User: The target is a DUF2288 domain-containing protein from Gammaproteobacteria.

Target sequence: MEEALSLRDRLNLETARIGWHELERYFAGGKVIHVDAALDLVEVATTIAEDNTHRLQQWLHAKQVAQLRDETAIGWANHHPDNLWAVVVAPWVLVQERLSP

Starting nanobody, numbered sequentially: QVQLQESGGGLVQPGGSLRLSCAASGFTFSTYAMYWVRQAPEKGLEWVSTILSNGNTTYYADSVKGRFTVSRDNAKNTLYLQMNSLKPEDAAQYYCAKKPFLRTGNGFDYRGQGTQVTVSS

Predicted complex (target, then binder):
């Protein structure tokens, strides 16, 4: 491991805002994972990329990480929020609503 | 346990039509988005169509738009795919799916055994 960047650091650099118009194609194929606003999106992405099934199961049980619900997707399609942040852990797109000032 | 059973495949000429059905059991069908995917020999799974739980919101792959129509009957726990204007490139094993599994091994394979669609001149 000669480089200084960790997996977490790489995923953090790849995290970006996303609009529904871009997210919709991934949602159509069932590839969007909704991450609770209280969680660290990059930590969840790193956990999935490292195949840490124990930690992921805790979030799934708590309903803090889940496949994006239909009702939420329909709401986003209608209201076009600008507070969506996403990171890709292929084939998944992880998305989170952020309460930003 | 989740069970999905596809039917309605067969041999058809180019330009012909088929209607696929997917019978679902073991879960509350009316609360889930449902998916059609297909796999041709030596190829990966290709997403075809999605219908949300409300039965009104639908999505299609570009390759099938205007030719395929997805629908569902929540009272009968059945998903349908009407395929019109079939082309040789539509030949594949067709599967319905409840939702994709997560890569981390906590996912579930929610597809059935599939039904074969063959298009020949």
């Amino acid at each position: 491991m000669e480089e200084a960047l960790s997996l977490r650091d790489r995923l953090n650099l790849e995290t970006a805002r996303i609009g529904w118009h871009e997210l919709e194609r991934y949602f159509a194929g069932g590839k969007v994972i909704h991450v609770d606003a209280a969680l660290d999106l990059v930590e969840v992405a790193t956990t999935i990329a490292e195949d840490n099934t124990h930690r992921l199961q805790q979030w799934l049980h708590a309903k803090q990480v889940a496949q994006l619900r239909d009702e939420t997707a329909i709401g986003w399609a209608n209201h076009h929020p600008d507070n969506l942040w996403a990171v890709v852990v292929a084939p998944w797109v992880l998305v989170q609503e952020r309460l930003s000032p | 346990q989740v069970q999905l059973q596809e039917s309605g495949g067969g041999l058809v000429q180019p330009g012909g039509s088929l209607r696929l059905s997917c019978a679902a059991s073991g879960f509350t069908f009316s609360t889930y988005a449902m998916y059609w995917v297909r796999q041709a020999p030596e190829k990966g799974l290709e997403w075809v169509s999605t219908i949300l739980s409300n039965g009104n919101t639908t999505y299609y792959a570009d390759s099938v738009k205007g030719r395929f129509t997805v629908s569902r009957d929540n009272a009968k726990n059945t998903l349908y795919l009407q395929m019109n204007s079939l082309k040789p490139e539509d030949a594949a094993q067709y599967y319905c799916a409840k939702k994709p599994f997560l890569r981390t091994g906590n996912g579930f394979d929610y597809r059935g055994q599939g039904t074969q669609v063959t298009v020949s001149s």

Expert: All structures and binding outcomes here are computed predictions, not measurements.

User: How should arginine in place of the binder's Ala33 affect binding?

Expert: It is predicted to improve it, so this design becomes the parent. In CDR1, Ala33 only grazes target Asp70. Arginine forms a salt bridge with Asp70, rests against it and target Phe27, and hydrogen-bonds to the target's Leu68 backbone. That apparently outweighs binder Lys99 losing its packing against target Gln67.

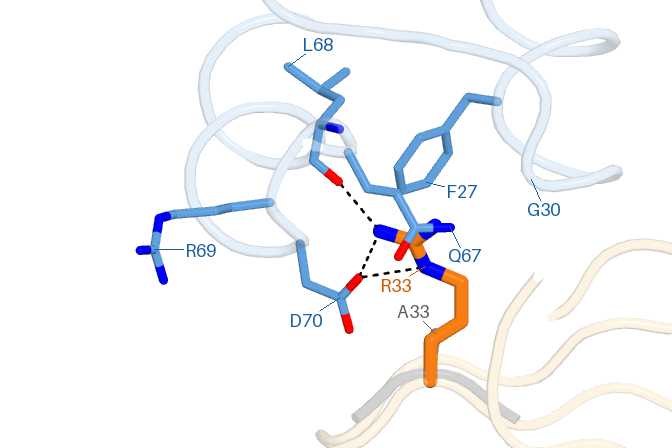
Arginine (orange) in place of Ala33 (gray), with target residues including Phe27, Leu68 and Asp70 in blue. In every panel, a dashed line is a polar contact in that particular model; the text goes by what most predictions agree on, which may be fewer bonds.

User: With tyrosine in place of Phe108, is binding stronger or weaker?

Expert: Neither; it is predicted to be about equal, so the parent stays. This CDR3 position goes from brushing target Gly29 to hydrogen-bonding with its backbone, which may only repay the cost of taking the hydroxyl out of water.

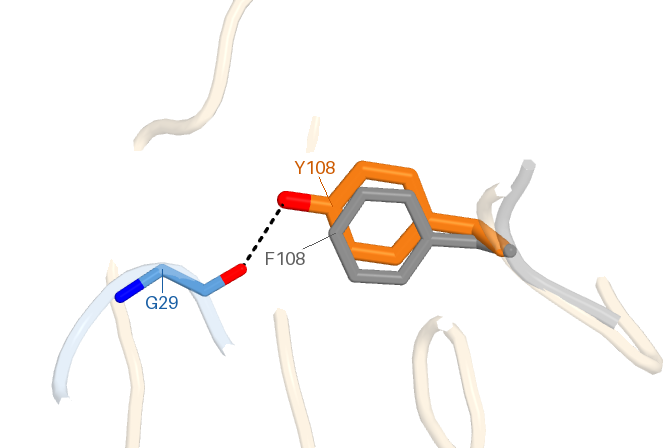
Tyrosine in place of Phe108, beside target Gly29.

User: Is the binder improved by leucine in place of Tyr59?

Expert: It appears not; predicted binding worsens sharply. Tyr59, in CDR2, lies against target Glu24, Phe27 and Ala28, whereas the leucine design has no reliable pose. A branched side chain may cover this helical surface less well than a flat ring.

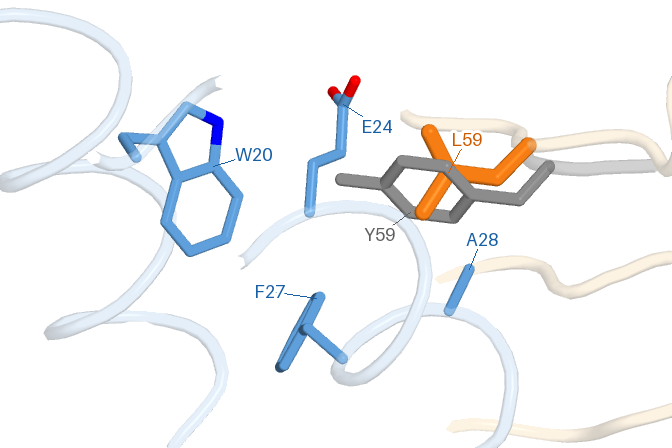
Leucine in place of Tyr59, with target Glu24, Phe27 and Ala28.

User: With alanine in place of Tyr59, do we lose affinity?

Expert: Yes, predicted affinity falls steeply. No convincing complex emerges, plausibly because a methyl group cannot span the patch that tyrosine covers.

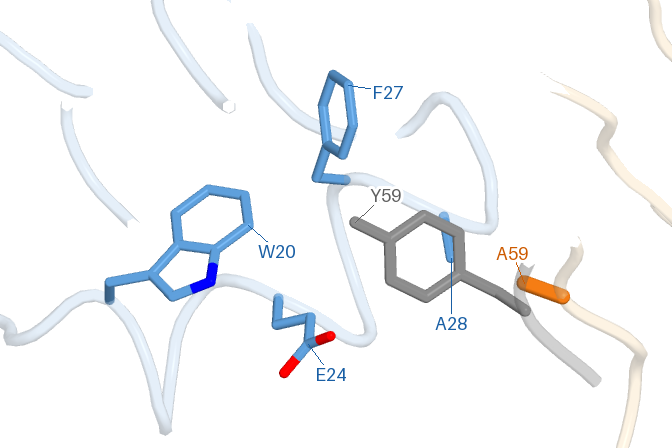
Alanine in place of Tyr59, with target Glu24, Phe27 and Ala28.

User: Does leucine in place of Thr50 weaken binding?

Expert: Yes, greatly, according to the prediction. Thr50, in CDR2, hydrogen-bonds to the backbone of target Ala28. Leucine is bulkier and has no hydroxyl, either of which could explain why this design finds no dependable fit.

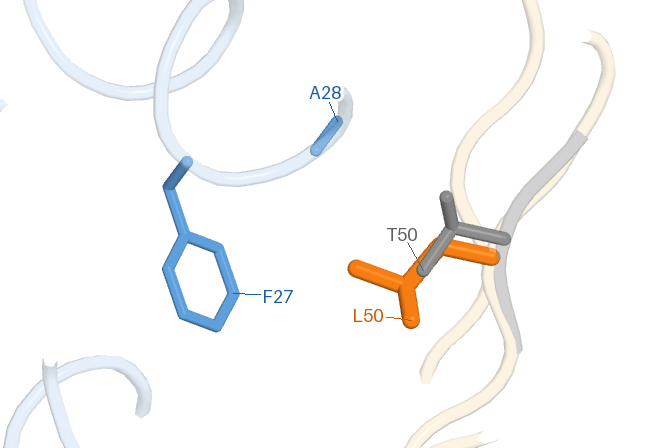
Leucine in place of Thr50, with target Phe27 and Ala28.

User: Would leucine in place of Arg103, with lysine in place of Thr104, loosen the binder's grip?

Expert: No, its modelled grip stays about the same, and the parent is kept. In CDR3, position 103 trades a glancing contact with target Trp92 for packing against Leu56, while binder Leu102 loses target Leu60, perhaps cancelling the gain. Neither residue at 104 engages the target steadily.

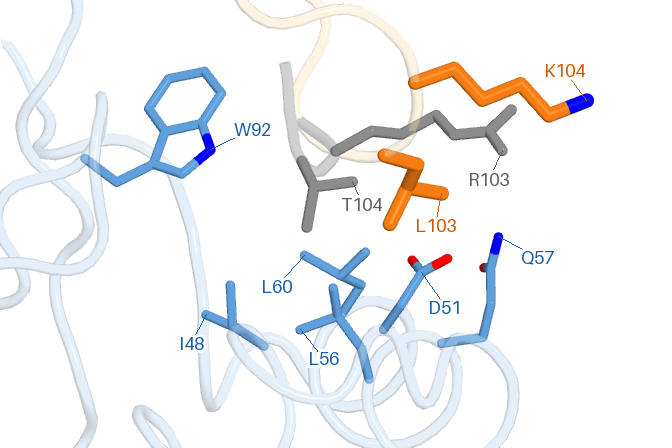
Leucine in place of Arg103 and lysine in place of Thr104, with target Leu56, Leu60 and Trp92.

User: What is expected from valine in place of Phe101 and tryptophan in place of Leu102?

Expert: Binding is expected to be comparable to the parent's, so neither is adopted. Position 101 only skims target Trp92 either way. Tryptophan keeps leucine's contacts with target Ile33 and Trp92 and exchanges Leu60 for Leu56, while the binder's framework Trp47 loses contacts with target Ala28 and Gly29.

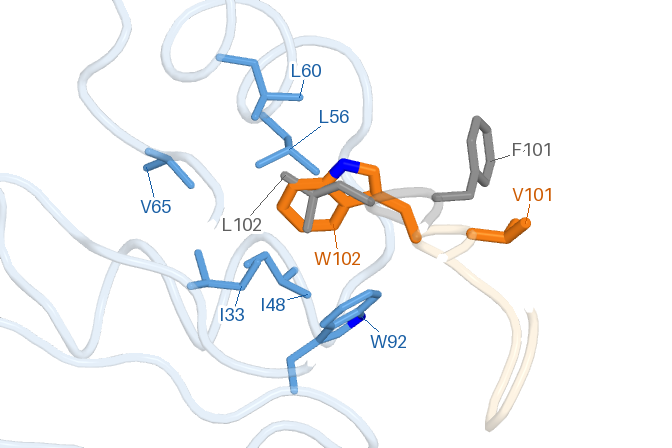
Valine in place of Phe101 and tryptophan in place of Leu102, with target Ile33, Leu56, Leu60 and Trp92.

User: Stronger or weaker with leucine in place of Tyr35?

Expert: Much weaker, as modelled. Tyr35, in CDR1, sits against target Gly30 and hydrogen-bonds to Gln67; with leucine, the binder cannot be placed reliably. Glycine leaves the target's backbone exposed, which probably suits a flat ring.

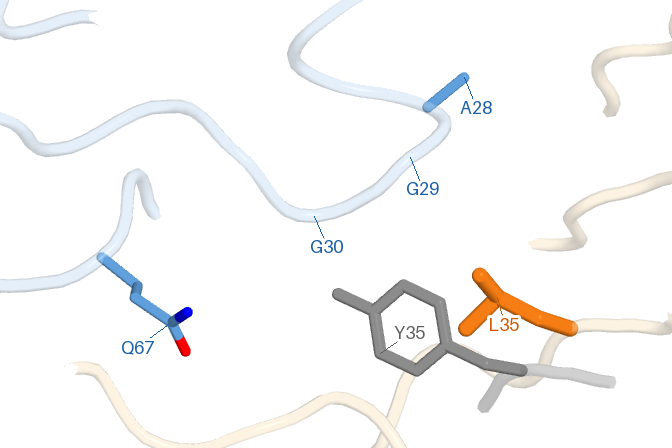
Leucine in place of Tyr35, with target Gly29, Gly30 and Gln67.

User: Does lysine in place of Arg33 improve the binder?

Expert: It appears not; computed binding is far worse, with no trustworthy pose. Lysine keeps the charge, so arginine's broad guanidinium group is probably what lets it engage target Phe27, Leu68 and Asp70 together.

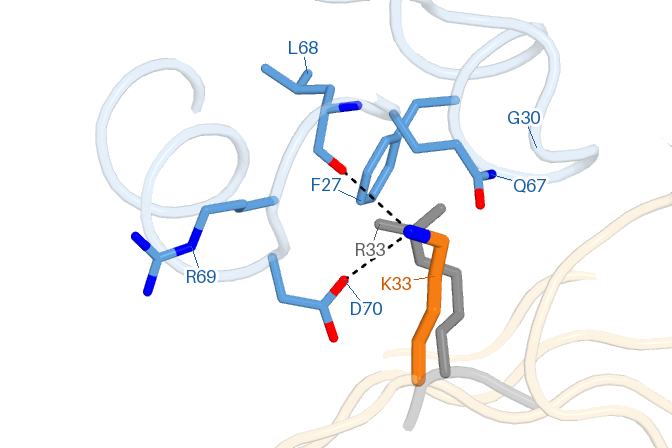
Lysine in place of Arg33, with target Phe27, Leu68 and Asp70.

User: Does asparagine in place of Thr104 cost affinity?

Expert: No, predicted affinity holds level, and the parent stays. Threonine has no stable partner, while asparagine reaches target Thr53 without evident benefit.

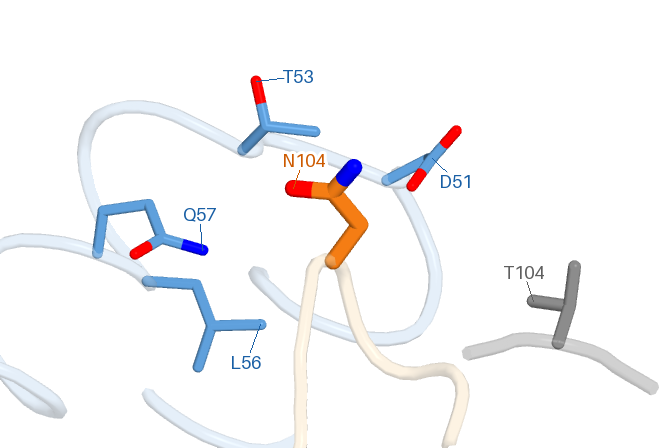
Asparagine in place of Thr104, near target Thr53, with the old binder overlaid on the new pose.

User: Do tyrosine in place of Leu102 and glutamine in place of Phe108 weaken binding?

Expert: No, modelled binding looks unaffected, leaving the parent as it is. Tyrosine keeps target Trp92 but loses Ile33 and Leu60, and glutamine gives up a faint contact with target Gly29. Binder Trp47 and Pro100 also shed contacts. The contacts do not explain why these losses are tolerated.

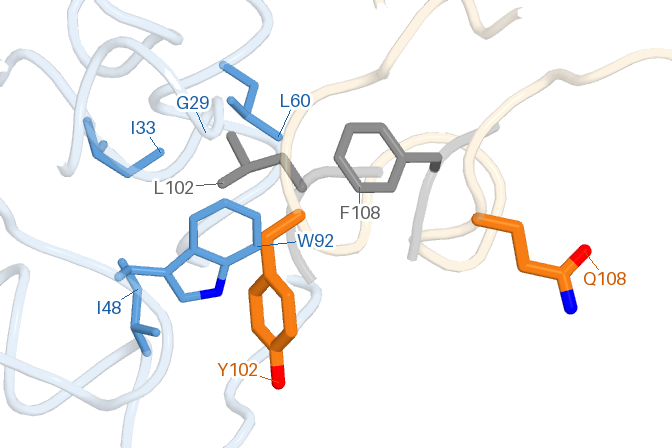
Tyrosine in place of Leu102 and glutamine in place of Phe108, with target Gly29, Ile33, Leu60 and Trp92.

User: Would the binder lose grip with lysine in place of Ser53?

Expert: No, its grip is predicted to tighten, making this the new parent. In CDR2, serine's side-chain hydrogen bond to target Asp70 gives way to packing, while the backbone hydrogen bond remains. Lysine adds a salt bridge to target Glu71, the likely source of the gain on this acidic helix, although binder Arg33 stops packing against Asp70.

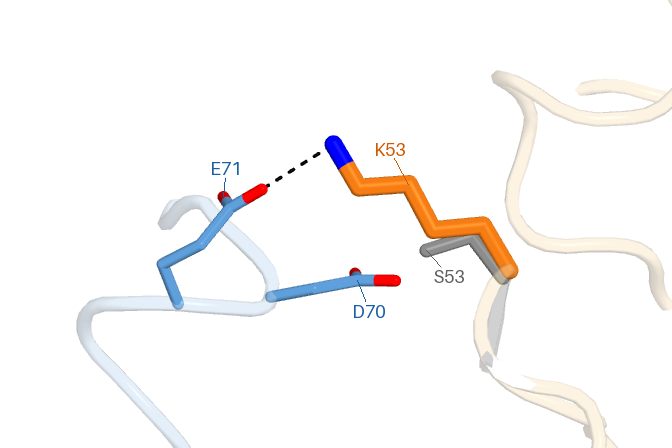
Lysine in place of Ser53, with target Asp70 and Glu71.

User: How should proline in place of Tyr35, with phenylalanine in place of Tyr59, compare with the parent?

Expert: Binding is predicted to be severely impaired. The tyrosines cover target Gly30 and the helix around Phe27, respectively, and without them no credible pose appears. Proline may distort the backbone, and phenylalanine lacks a hydroxyl, but their effects cannot be separated.

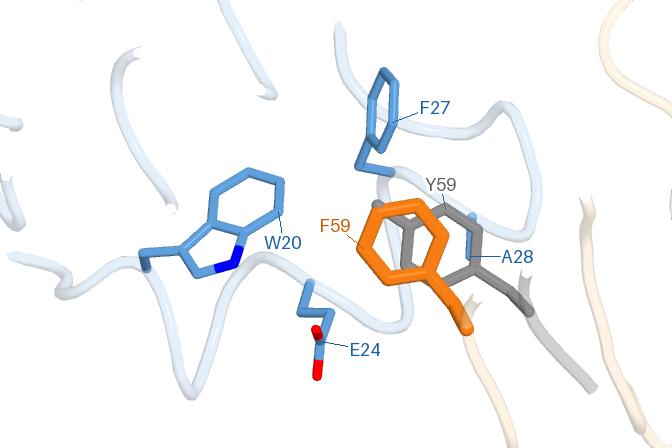
Phenylalanine in place of Tyr59, with target Glu24, Phe27 and Ala28.

User: Is binding stronger or weaker with glycine in place of Lys99 and aspartate in place of Phe101?

Expert: Much stronger in the prediction, and both pass into the parent. Neither position makes much contact before or after. Elsewhere, binder Pro100 gains a backbone hydrogen bond to target Gln67, and binder Asn106 meets target Trp92. Binder Arg103 moves from target Thr53 to Leu60, which binder Leu102 releases. The pair may let CDR3 settle differently, though neither can be credited alone.

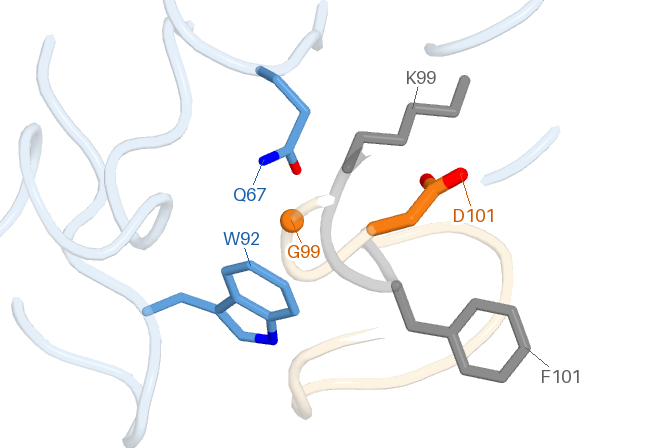
Glycine in place of Lys99 and aspartate in place of Phe101, with target Gln67 and Trp92.

User: Is serine in place of Leu52 an improvement?

Expert: It appears not; predicted binding worsens. Leu52, in CDR2, nestles against target Phe27, Asp70 and Ile74. Serine hardly reaches Asp70, presumably leaving the two hydrophobic residues uncovered.

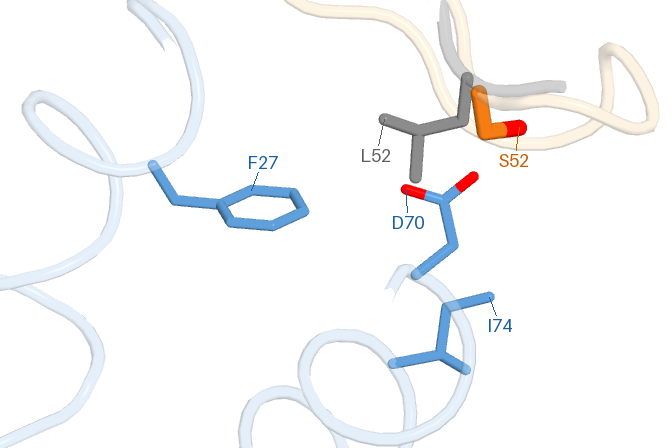
Serine in place of Leu52, with target Phe27, Asp70 and Ile74.

User: Do we lose affinity with threonine in place of Arg103 and valine in place of Phe108?

Expert: Yes, computed affinity drops heavily. Threonine only brushes target Gln57 and Leu60, where arginine lay against Leu60, and valine loses phenylalanine's contact with target Gly29. Binder Leu102 shifts from target Leu56 to Leu60, while binder Pro100 and Asn106 lose contacts. The shorter side chains may unsettle the loop, but either substitution could be responsible.

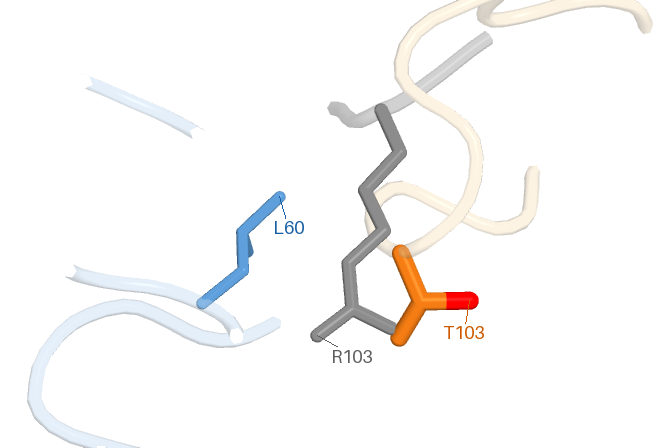
Threonine in place of Arg103, near target Leu60, with the old binder overlaid on the new pose.

User: Does arginine in place of Tyr35 weaken binding?

Expert: Yes, a large loss is predicted. Arginine retains target Gly29 but not Gly30. Binder Asn106 and Phe108 also come away from target Trp92 and Gly29, respectively, suggesting that tyrosine helps support CDR3.

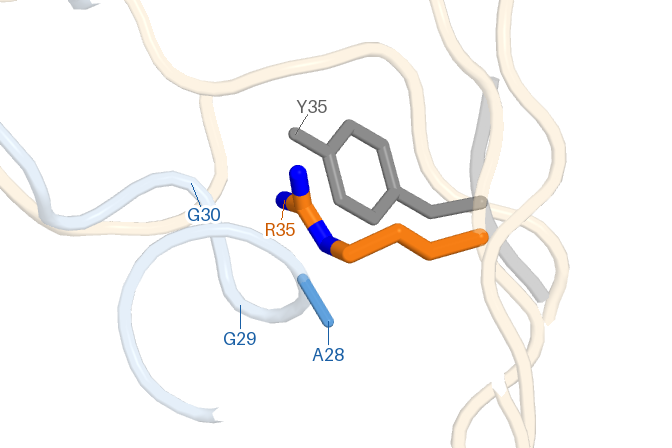
Arginine in place of Tyr35, with target Ala28, Gly29 and Gly30.

User: Would valine in place of Leu102 loosen the grip?

Expert: No, the expected grip is about the same, so the parent stands. Valine keeps target Ile33 and Trp92 and loses Ile48 and Leu56, perhaps compensating through a new backbone hydrogen bond to target Gln67.

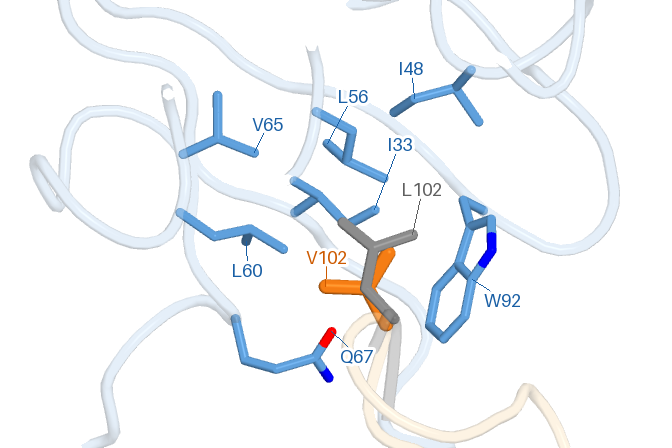
Valine in place of Leu102, with target Ile33, Ile48, Leu56, Gln67 and Trp92.

User: Which design is best overall?

Expert: The current parent, which is predicted to bind far better than the starting nanobody. It carries Arg33, Lys53, Gly99 and Asp101.

Its sequence: QVQLQESGGGLVQPGGSLRLSCAASGFTFSTYRMYWVRQAPEKGLEWVSTILKNGNTTYYADSVKGRFTVSRDNAKNTLYLQMNSLKPEDAAQYYCAKGPDLRTGNGFDYRGQGTQVTVSS

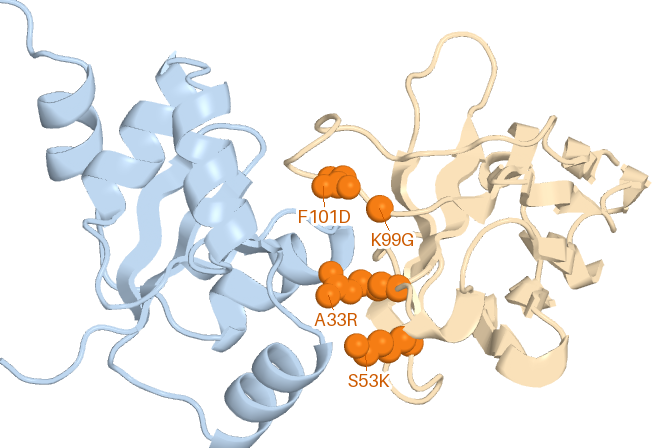
The final complex, with the target pale blue, the binder pale orange and side chains that differ from the start as orange spheres.

User: What does this target want from a binder?

Expert: The predictions favor positive charge facing target Asp70 and Glu71: arginine rather than lysine at binder position 33, and lysine at 53. Across the target's Glu24 to Gly30 stretch, they favor the binder's tyrosines at 35 and 59, a small hydrogen-bonding threonine at 50 and a hydrophobic leucine at 52. Replacing those rings, enlarging 50 or making 52 small and polar is disfavored.

In CDR3, they favor Gly99 and Asp101 together, with Pro100, Leu102, Arg103 and Asn106 covering the target's hydrophobic surface around Ile33, Leu60 and Trp92. Binder position 102 accepts aliphatic or aromatic side chains of varied size, and the substitutions at 104 bring no predicted gain. Shortening Arg103 and Phe108 together is best avoided.